Biochemist: The target is a FadR/GntR family transcriptional regulator from the Stutzerimonas stutzeri subgroup. Its sequence is: AGTFVRSNRDPSELLESLDHAALHDQLEVRRALEVEAARLAASRRTDDDLKAISDALGARASWTDAASLEAFVLRDAQFHLSIVRASHNAALVEMYRFFWAGLQNTIARTEAEKHLPEPTYQAHAAVYEAIVRGCPEQAAIAASELLTPALQALSSTTKKATNKPE

The starting design is a 67-residue minibinder: SDDDEEDYERLEELADEFKEAFERYQEKLEEFKDGDVDKDEVREALEEVKDIATEAVELLRKRAASQ

The predicted pose of the binder on its target:
């Protein structure tokens, strides 16, 4: 009964069921924090912040080795963390840092993310560009749009009970 | 103002609560990987994290709107 990870021979089914629902909730938390961080960053960024975000955007984009999803997720996290730091809200930074530090321990979550639509470089750049322009609501919209397709896909996938795209 | 101080204090409390809730979630996830808890316990712990994040975001939006 209460213990159900008895056999690791079918970990993808158990992890996918937990991963889809938990991943959806994790992405909602992520979106909530990142959207507000982008809004604040557009109002509060310094030139040093813009340099850090630009560098992280470039590092994310230039890393093209598909052999390590874990390294790519870390690059993506660093991009978003640079924006959160540009919000200059210590509580938000602390919440976001704890959120991502914990996700390093859940590689299975990262594996499930392989099958989600990935936002384009242009979608990430749009967040940065809105922050450069100092447009808080545009930054918030761009940040929200980064995660919307993945959230929509997770809602559809959990209803279909299929294990992935064909 | 007094409202601003209350909001700062509440936000700091929420950040502490978030850390504690997230640590509980991490513990539940490890216990799940060990077979000691079921997935509903992991989901419940994550819901707590989500609720705290939602309250924090609402407070941040309230402060931004007052500018």
């Amino acid at each position: 009964a209460g213990t159900f990870v008895r056999s690791n021979r079918d970990p993808s089914e158990l992890l996918e069921s937990l991963d889809h629902a938990a991943l959806h909730d994790q992405l909602e938390v992520r979106r909530a924090l990142e959207v507000e961080a982008a809004r604040l960053a557009a109002s509060r960024r310094t030139d040093d912040d813009l340099k850090a975000i630009s560098d992280a955007l470039g590092a994310r984009a230039s890393w093209t080795d598909a052999a390590s999803l874990e390294a790519f997720v870390l690059r993506d996290a660093q991009f978003h963390l640079s924006i959160v730091r540009a919000s200059h809200n210590a509580a938000l930074v602390e919440m976001y840092r704890f959120f991502w530090a914990g996700l390093q321990n859940t590689i299975a979550r990262t594996e499930a993310e392989k099958h989600l639509p990935e936002p384009t470089y242009q979608a990430h750049a749009a967040v940065y560009e809105a922050i450069v322009r100092g447009c808080p609501e545009q930054a918030a919209i761009a940040a929200s749009e980064l995660l919307t397709p993945a959230l929509q896909a997770l809602s559809s996938t959990t209803k279909k009970a299929t294990n992935k795209p064909e | 103002s007094d409202d601003d101080e209350e909001d700062y204090e509440r936000l700091e409390e929420l950040a502490d609560e978030f850390k504690e809730a997230f640590e509980r979630y991490q513990e539940k996830l490890e216990e799940f990987k060990d077979g000691d808890v079921d997935k509903d316990e992991v989901r419940e712990a994550l819901e707590e994290v989500k609720d705290i994040a939602t309250e924090a975001v609402e407070l941040l939006r309230k402060r931004a709107a007052s500018q």

Where does it sit?

Structural biologist: Its two helices lie across a largely helical site, with hydrophobic target residues such as Val29, Leu92, Met95 and Phe99 beside the acidic Asp25, Glu28 and Glu36. Every structure and effect on binding discussed here is computed, not measured.

Biochemist: All mutations are in the binder, and the starting design is the running best for now. What does p.Lys39Phe do? Lys39, in helix 2, grazes target Ser17 and Leu18.

Structural biologist: It underperforms in silico. The mutant cannot be placed reliably on the target, and the lysine's faint contacts don't explain why.

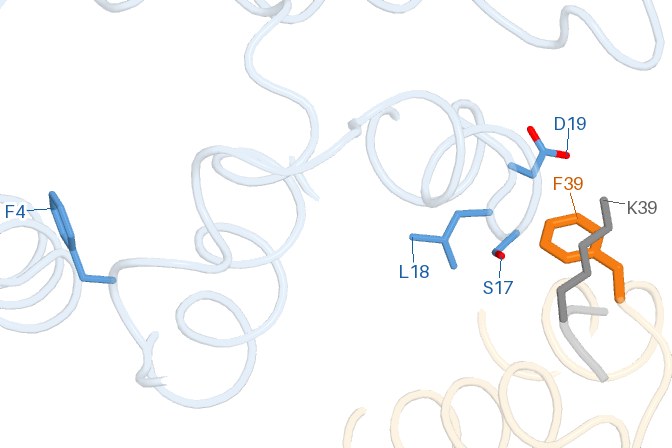
The p.Lys39Phe mutation, with the old side chain gray, the new one orange, and target residues including Ser17 and Leu18 blue. Dashes in these pictures mark polar contacts in a single prediction; the text follows the consensus of the predictions, so the two can differ.

Biochemist: What about p.Phe18Val, p.Tyr25His and p.Ala53Met together? In helix 1, Phe18 rests on target Val29, Met95 and Phe99, and Tyr25 hydrogen-bonds to target Gln26. In helix 2, Ala53 brushes target Val29 and Leu33.

Structural biologist: Predicted affinity is far lower, with no dependable binding geometry. Lost packing, a disturbed hydrogen bond or crowding could each contribute.

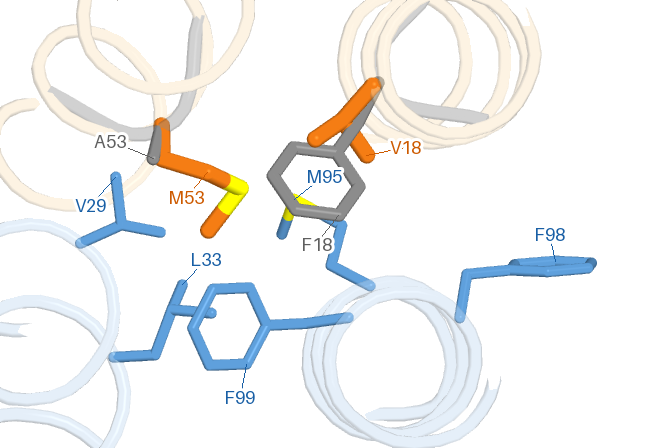
The p.Phe18Val and p.Ala53Met mutations, laid onto the earlier design's pose beside target Val29, Leu33, Met95 and Phe99.

Biochemist: And p.Arg43Trp, where the helix 2 arginine lies against target Ala21?

Structural biologist: The calculation disfavors it. Tryptophan touches target Ala21 and Ala22, but binder Leu11 loses contact with target Ala91. The bulky ring may shift how the binder sits.

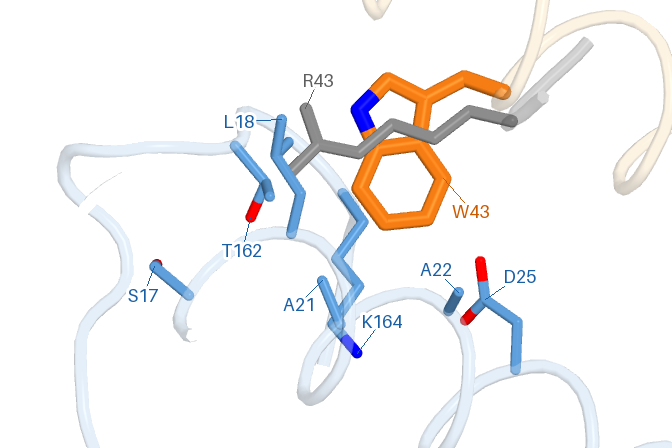
The p.Arg43Trp mutation near target Leu18, Ala21, Ala22 and Asp25.

Biochemist: Next come p.Ala15Gly, p.Leu29Pro and p.Leu46Met. In helix 1, Ala15 touches target Ala91 and Leu29 skims target Thr106. In helix 2, Leu46 meets target Ala22, Asp25 and Gln26.

Structural biologist: Predicted affinity is about the same, so they aren't kept. Gly15 only grazes target Met95, Pro29 meets target Arg109, and Met46 retains target Asp25 and Gln26. Elsewhere, binder Phe22, Phe32 and Lys33 gain target Gln26, Leu14 and Leu15, respectively, perhaps offsetting the usual cost of glycine and proline in a helix.

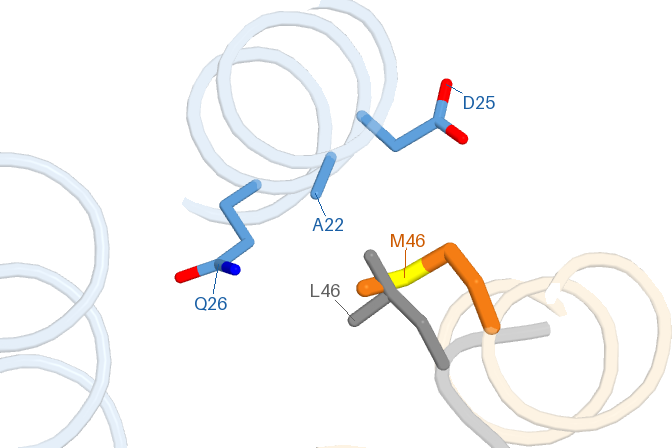
The p.Leu46Met mutation beside target Ala22, Asp25 and Gln26.

Biochemist: How does p.Phe18Ile fare, replacing the ring on target Val29, Met95 and Phe99?

Structural biologist: It is expected to reduce affinity, and the mutant's placement is uncertain. Isoleucine is hydrophobic too, but probably too short to span that patch.

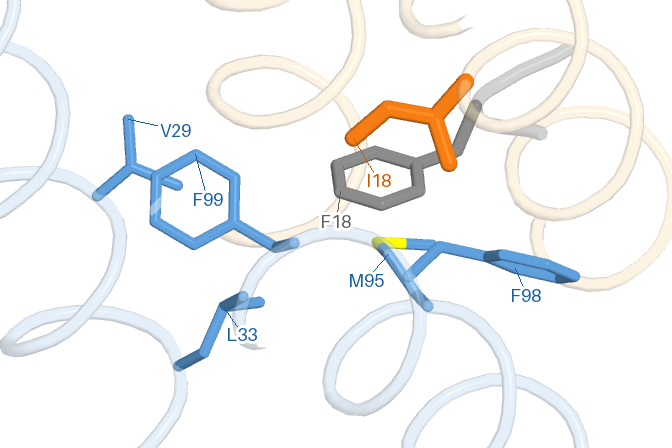
The p.Phe18Ile mutation facing target Val29, Met95 and Phe99.

Biochemist: What if p.Phe18Tyr, on that same patch, comes with p.Glu30Arg and p.Glu47Asp? Glu30 in helix 1 has no stable target partner, and Glu47 in helix 2 lies near the like-charged target Asp25.

Structural biologist: This mutant underperforms by a wide margin in silico and yields no trustworthy complex. Burying tyrosine's hydroxyl could be costly, but the three effects can't be separated.

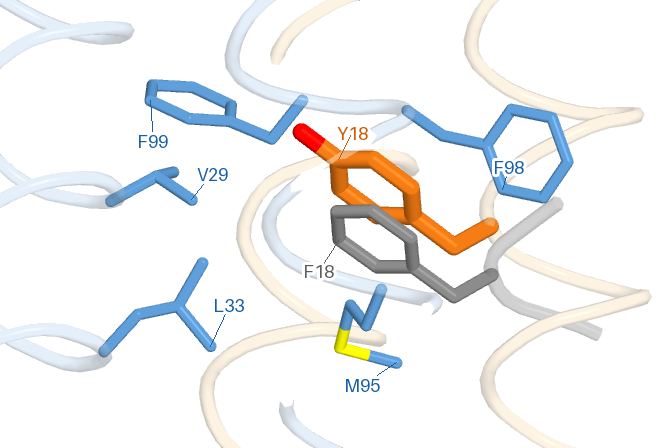
The p.Phe18Tyr mutation among target Val29, Leu33, Met95 and Phe99.

Biochemist: Does p.Ala15Ile matter, enlarging the alanine against target Ala91?

Structural biologist: The calculation is essentially indifferent, and the running best stays. Isoleucine touches target Ala91 and Glu94, while binder Lys19 and Arg43 gain salt bridges to target Glu94 and Asp25, respectively. Added contacts need not raise predicted affinity.

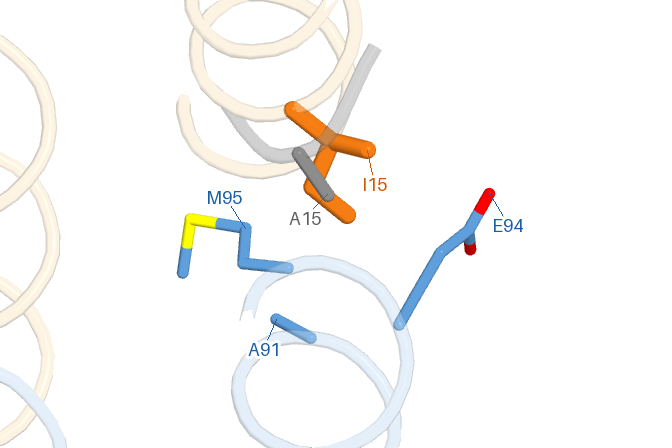
The p.Ala15Ile mutation beside target Ala91, Glu94 and Met95.

Biochemist: Consider p.Leu11Gln, p.Gln26His and p.Arg61Asn. In helix 1, Leu11 contacts target Ala91 and binder Gln26 brushes target Gly102. Arg61, in helix 2, forms a salt bridge with target Glu36, near the positive target Arg39.

Structural biologist: The calculation strongly disfavors them and gives no reliable arrangement. Losing a hydrophobic contact and a salt bridge is a plausible cause, though no single mutation can be blamed.

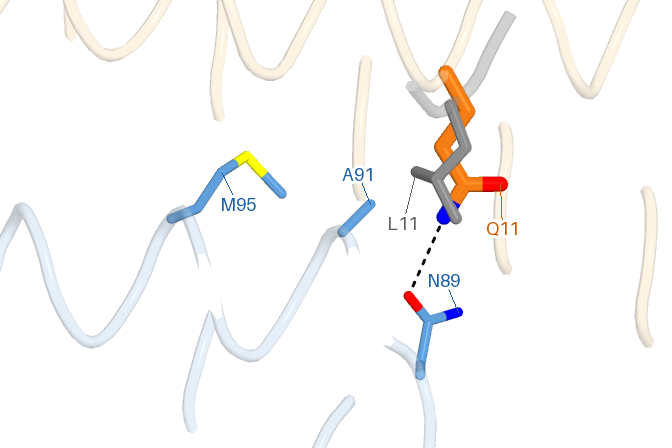
The p.Leu11Gln mutation near target Asn89, Ala91 and Met95.

Biochemist: What of p.Leu60Phe? That helix 2 leucine sits against target Glu36 and Leu92.

Structural biologist: Predicted affinity is lower. The binder's position becomes doubtful, possibly because the ring is too large for this space.

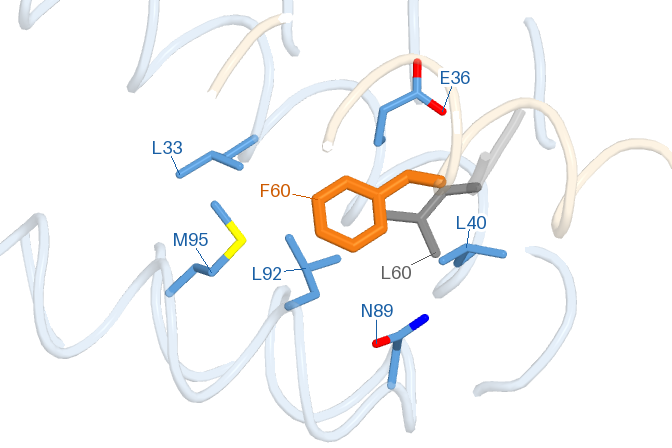
The p.Leu60Phe mutation among target Glu36, Leu40, Asn89 and Leu92.

Biochemist: And p.Phe22Met? Phe22, in helix 1, lies on target Phe98, Phe99 and Gly102.

Structural biologist: The modelled interface improves greatly, making this the running best. Methionine retains only target Phe99, but binder Phe18 gains target Phe98, binder Arg43 forms a salt bridge with target Asp25, and binder Arg61 touches target Arg39. A slimmer, flexible side chain may let both helices settle better.

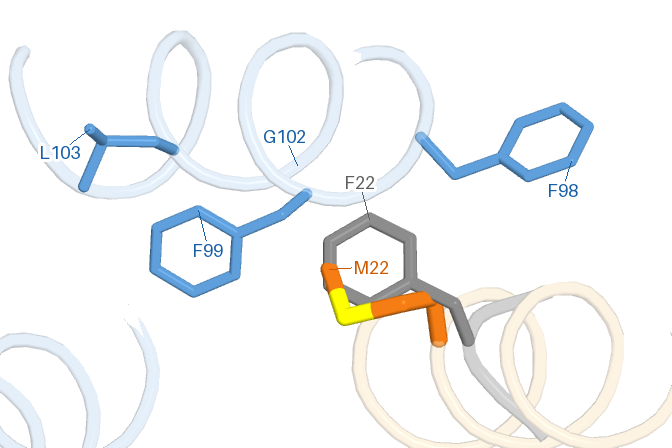
The p.Phe22Met mutation against target Phe98, Phe99, Gly102 and Leu103.

Biochemist: With Met22 in place, binder Leu60 touches target Glu36 and Leu40. What does p.Leu60Ile do?

Structural biologist: It outperforms the running best in silico and is carried forward. Isoleucine keeps both contacts and adds target Asn89 and Leu92, while binder Arg61 regains its salt bridge to target Glu36. Taken with the phenylalanine result, this suggests a recess suited to a compact, branched side chain.

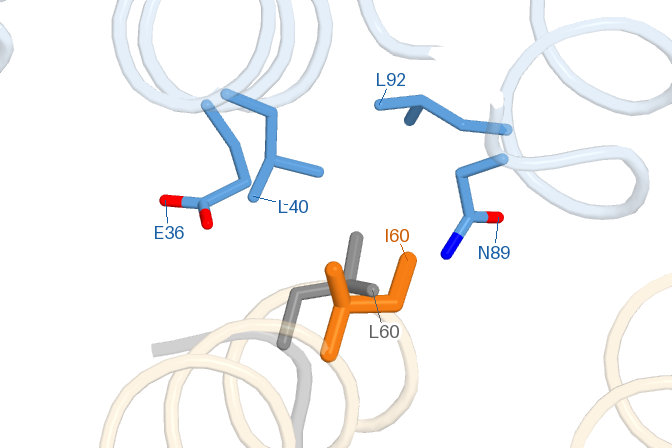
The p.Leu60Ile mutation among target Glu36, Leu40, Asn89 and Leu92.

Biochemist: How about p.Glu47Gln? In the running best, Glu47 has no persistent target contact.

Structural biologist: Predicted affinity hardly moves, so glutamate stays. Glutamine finds no lasting partner either, suggesting that this charge matters little.

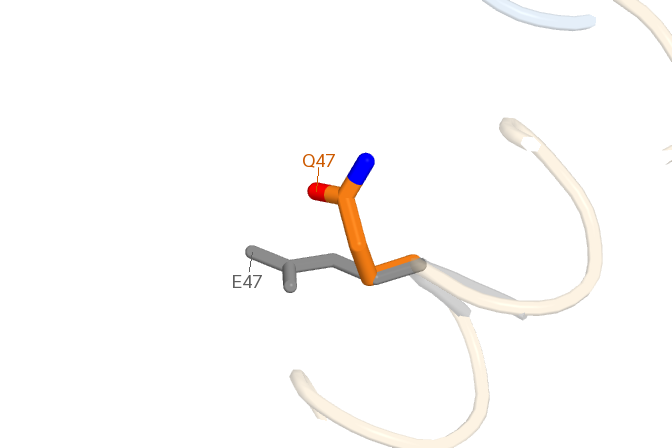
The p.Glu47Gln mutation, with no target residue close enough to draw.

Biochemist: And p.Ala15Val? The alanine now just brushes target Ala91, Met95 and Phe98.

Structural biologist: It roughly ties in silico and isn't kept. Valine rests on target Ala91, Glu94 and Met95, binder Lys19 pairs with target Glu94, and binder Met22 reaches target Phe98. However, binder Phe18, Gln26 and Ile60 lose target Phe98, Gly102 and Leu40, respectively, so gains and losses may cancel.

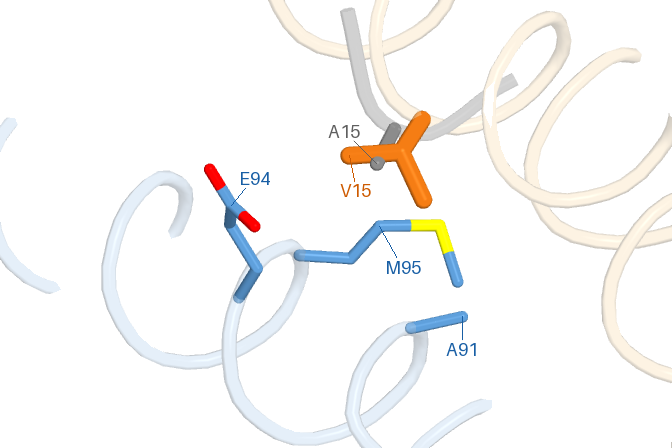
The p.Ala15Val mutation beside target Ala91, Glu94 and Met95.

Biochemist: What happens with p.Val57Asn, where the helix 2 valine presses against target Ala32 and Glu36?

Structural biologist: The modelled interface deteriorates sharply. Asparagine keeps target Glu36 and hydrogen-bonds to the backbone of target Ala32, while binder Tyr25 loses its packing against target Gln26. The new bond probably can't repay the cost of stripping water from an amide and giving up nonpolar contact.

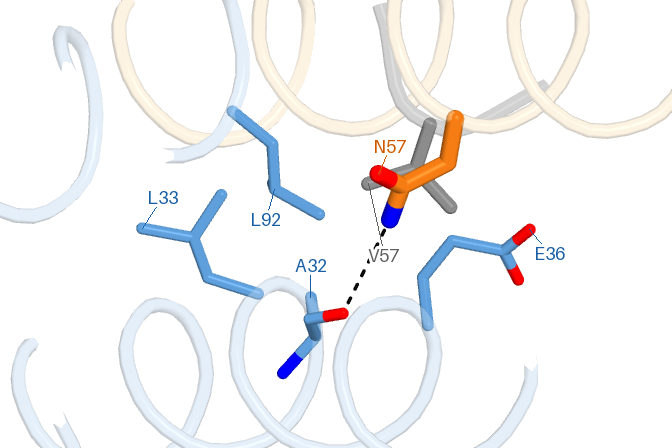
The p.Val57Asn mutation near target Ala32, Leu33, Glu36 and Leu92.

Biochemist: And p.Lys19Gly, removing the helix 1 side chain that lies along target Phe98?

Structural biologist: It is expected to leave affinity about unchanged, and lysine stays. Glycine scarcely reaches target Phe98, while binder Lys50 gains a salt bridge to target Asp25. The lost contact appears dispensable or compensated.

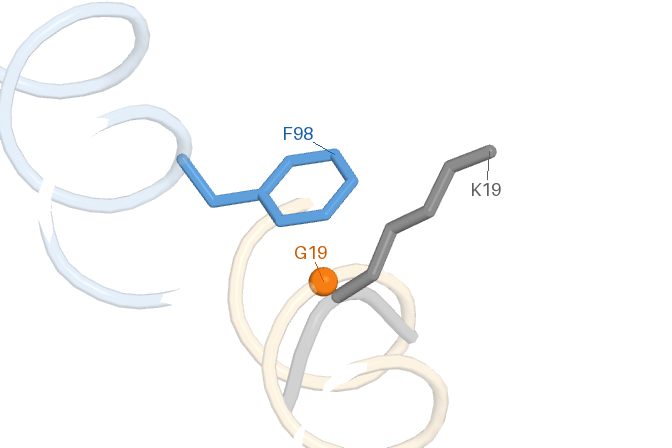
The p.Lys19Gly mutation beside target Phe98.

Biochemist: What about p.Leu29Lys, p.Leu46Phe and p.Arg63Met? Binder Leu29 now grazes target Leu18, binder Leu46 meets target Ala22, Asp25 and Gln26, and Arg63 in helix 2 has no regular target partner.

Structural biologist: Predicted affinity is higher, and all three join the running best. Lys29 rests on target Leu18, Phe46 spans target Asp25, Gln26, Val29 and Leu103, and Met63 remains unengaged. Binder Lys50 gains a salt bridge to target Asp25, though binder Phe18, Tyr25 and Gln26 lose packing against target Phe98, Gln26 and Gly102, respectively. The new ring's reach into the hydrophobic patch may help, but no mutant isolates it.

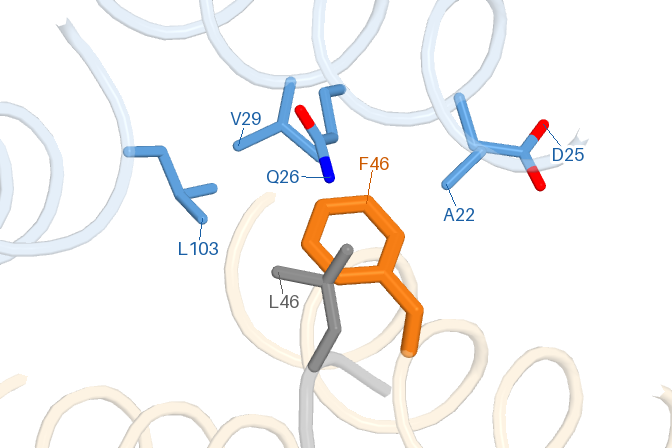
The p.Leu46Phe mutation among target Ala22, Asp25, Gln26, Val29 and Leu103.

Biochemist: How does p.Phe18Leu compare? Binder Phe18 still covers target Val29, Met95 and Phe99.

Structural biologist: It is expected to reduce affinity greatly, and no convincing complex emerges. As with isoleucine, an aliphatic side chain seems unable to replace the broad, flat ring.

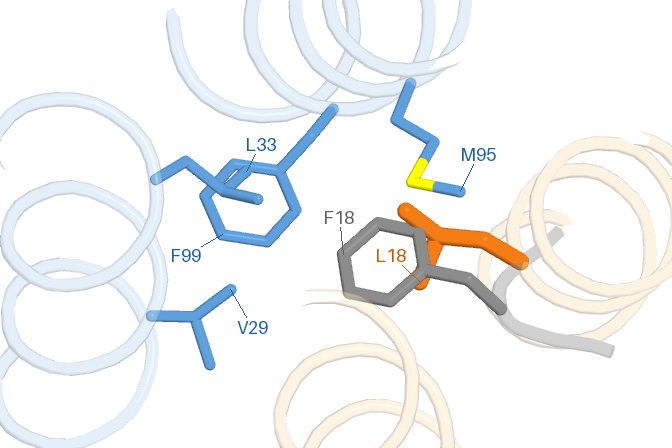
The p.Phe18Leu mutation facing target Val29, Leu33, Met95 and Phe99.

Biochemist: Which design is best overall?

Structural biologist: The one carrying p.Phe22Met, p.Leu29Lys, p.Leu46Phe, p.Leu60Ile and p.Arg63Met. It far outperforms the starting design in silico, and its interface is predicted with confidence. Its sequence is: SDDDEEDYERLEELADEFKEAMERYQEKKEEFKDGDVDKDEVREAFEEVKDIATEAVELIRKMAASQ

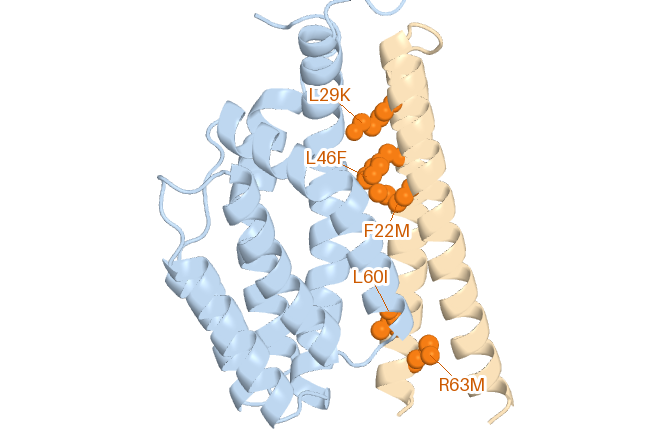
The whole final complex, with the target pale blue, the binder pale orange, and side chains that differ from the start as orange spheres.

Biochemist: So what does this target want from a binder?

Structural biologist: The predictions favor a closely fitted hydrophobic interface. On helix 1, that means phenylalanine at 18 over target Val29, Met95 and Phe99, and flexible methionine at 22 against target Phe99 and Leu103. On helix 2, it means nonpolar valine at 57 against target Ala32 and compact isoleucine at 60 by target Leu40 and Leu92. Phenylalanine at 46 is favored in combination with Lys29 and Met63.

Around that core, the model has binder Lys50 pairing with target Asp25 and Glu28, and binder Tyr25 and Gln26 hydrogen-bonding to target Gln26 and the target Gly102 backbone, respectively, though their individual worth is untested. The single mutations at binder positions 15, 19 and 47 make little computed difference. The predictions argue against aliphatic replacements at 18, a polar amide at 57, and bulky aromatics at 39, 43 or 60.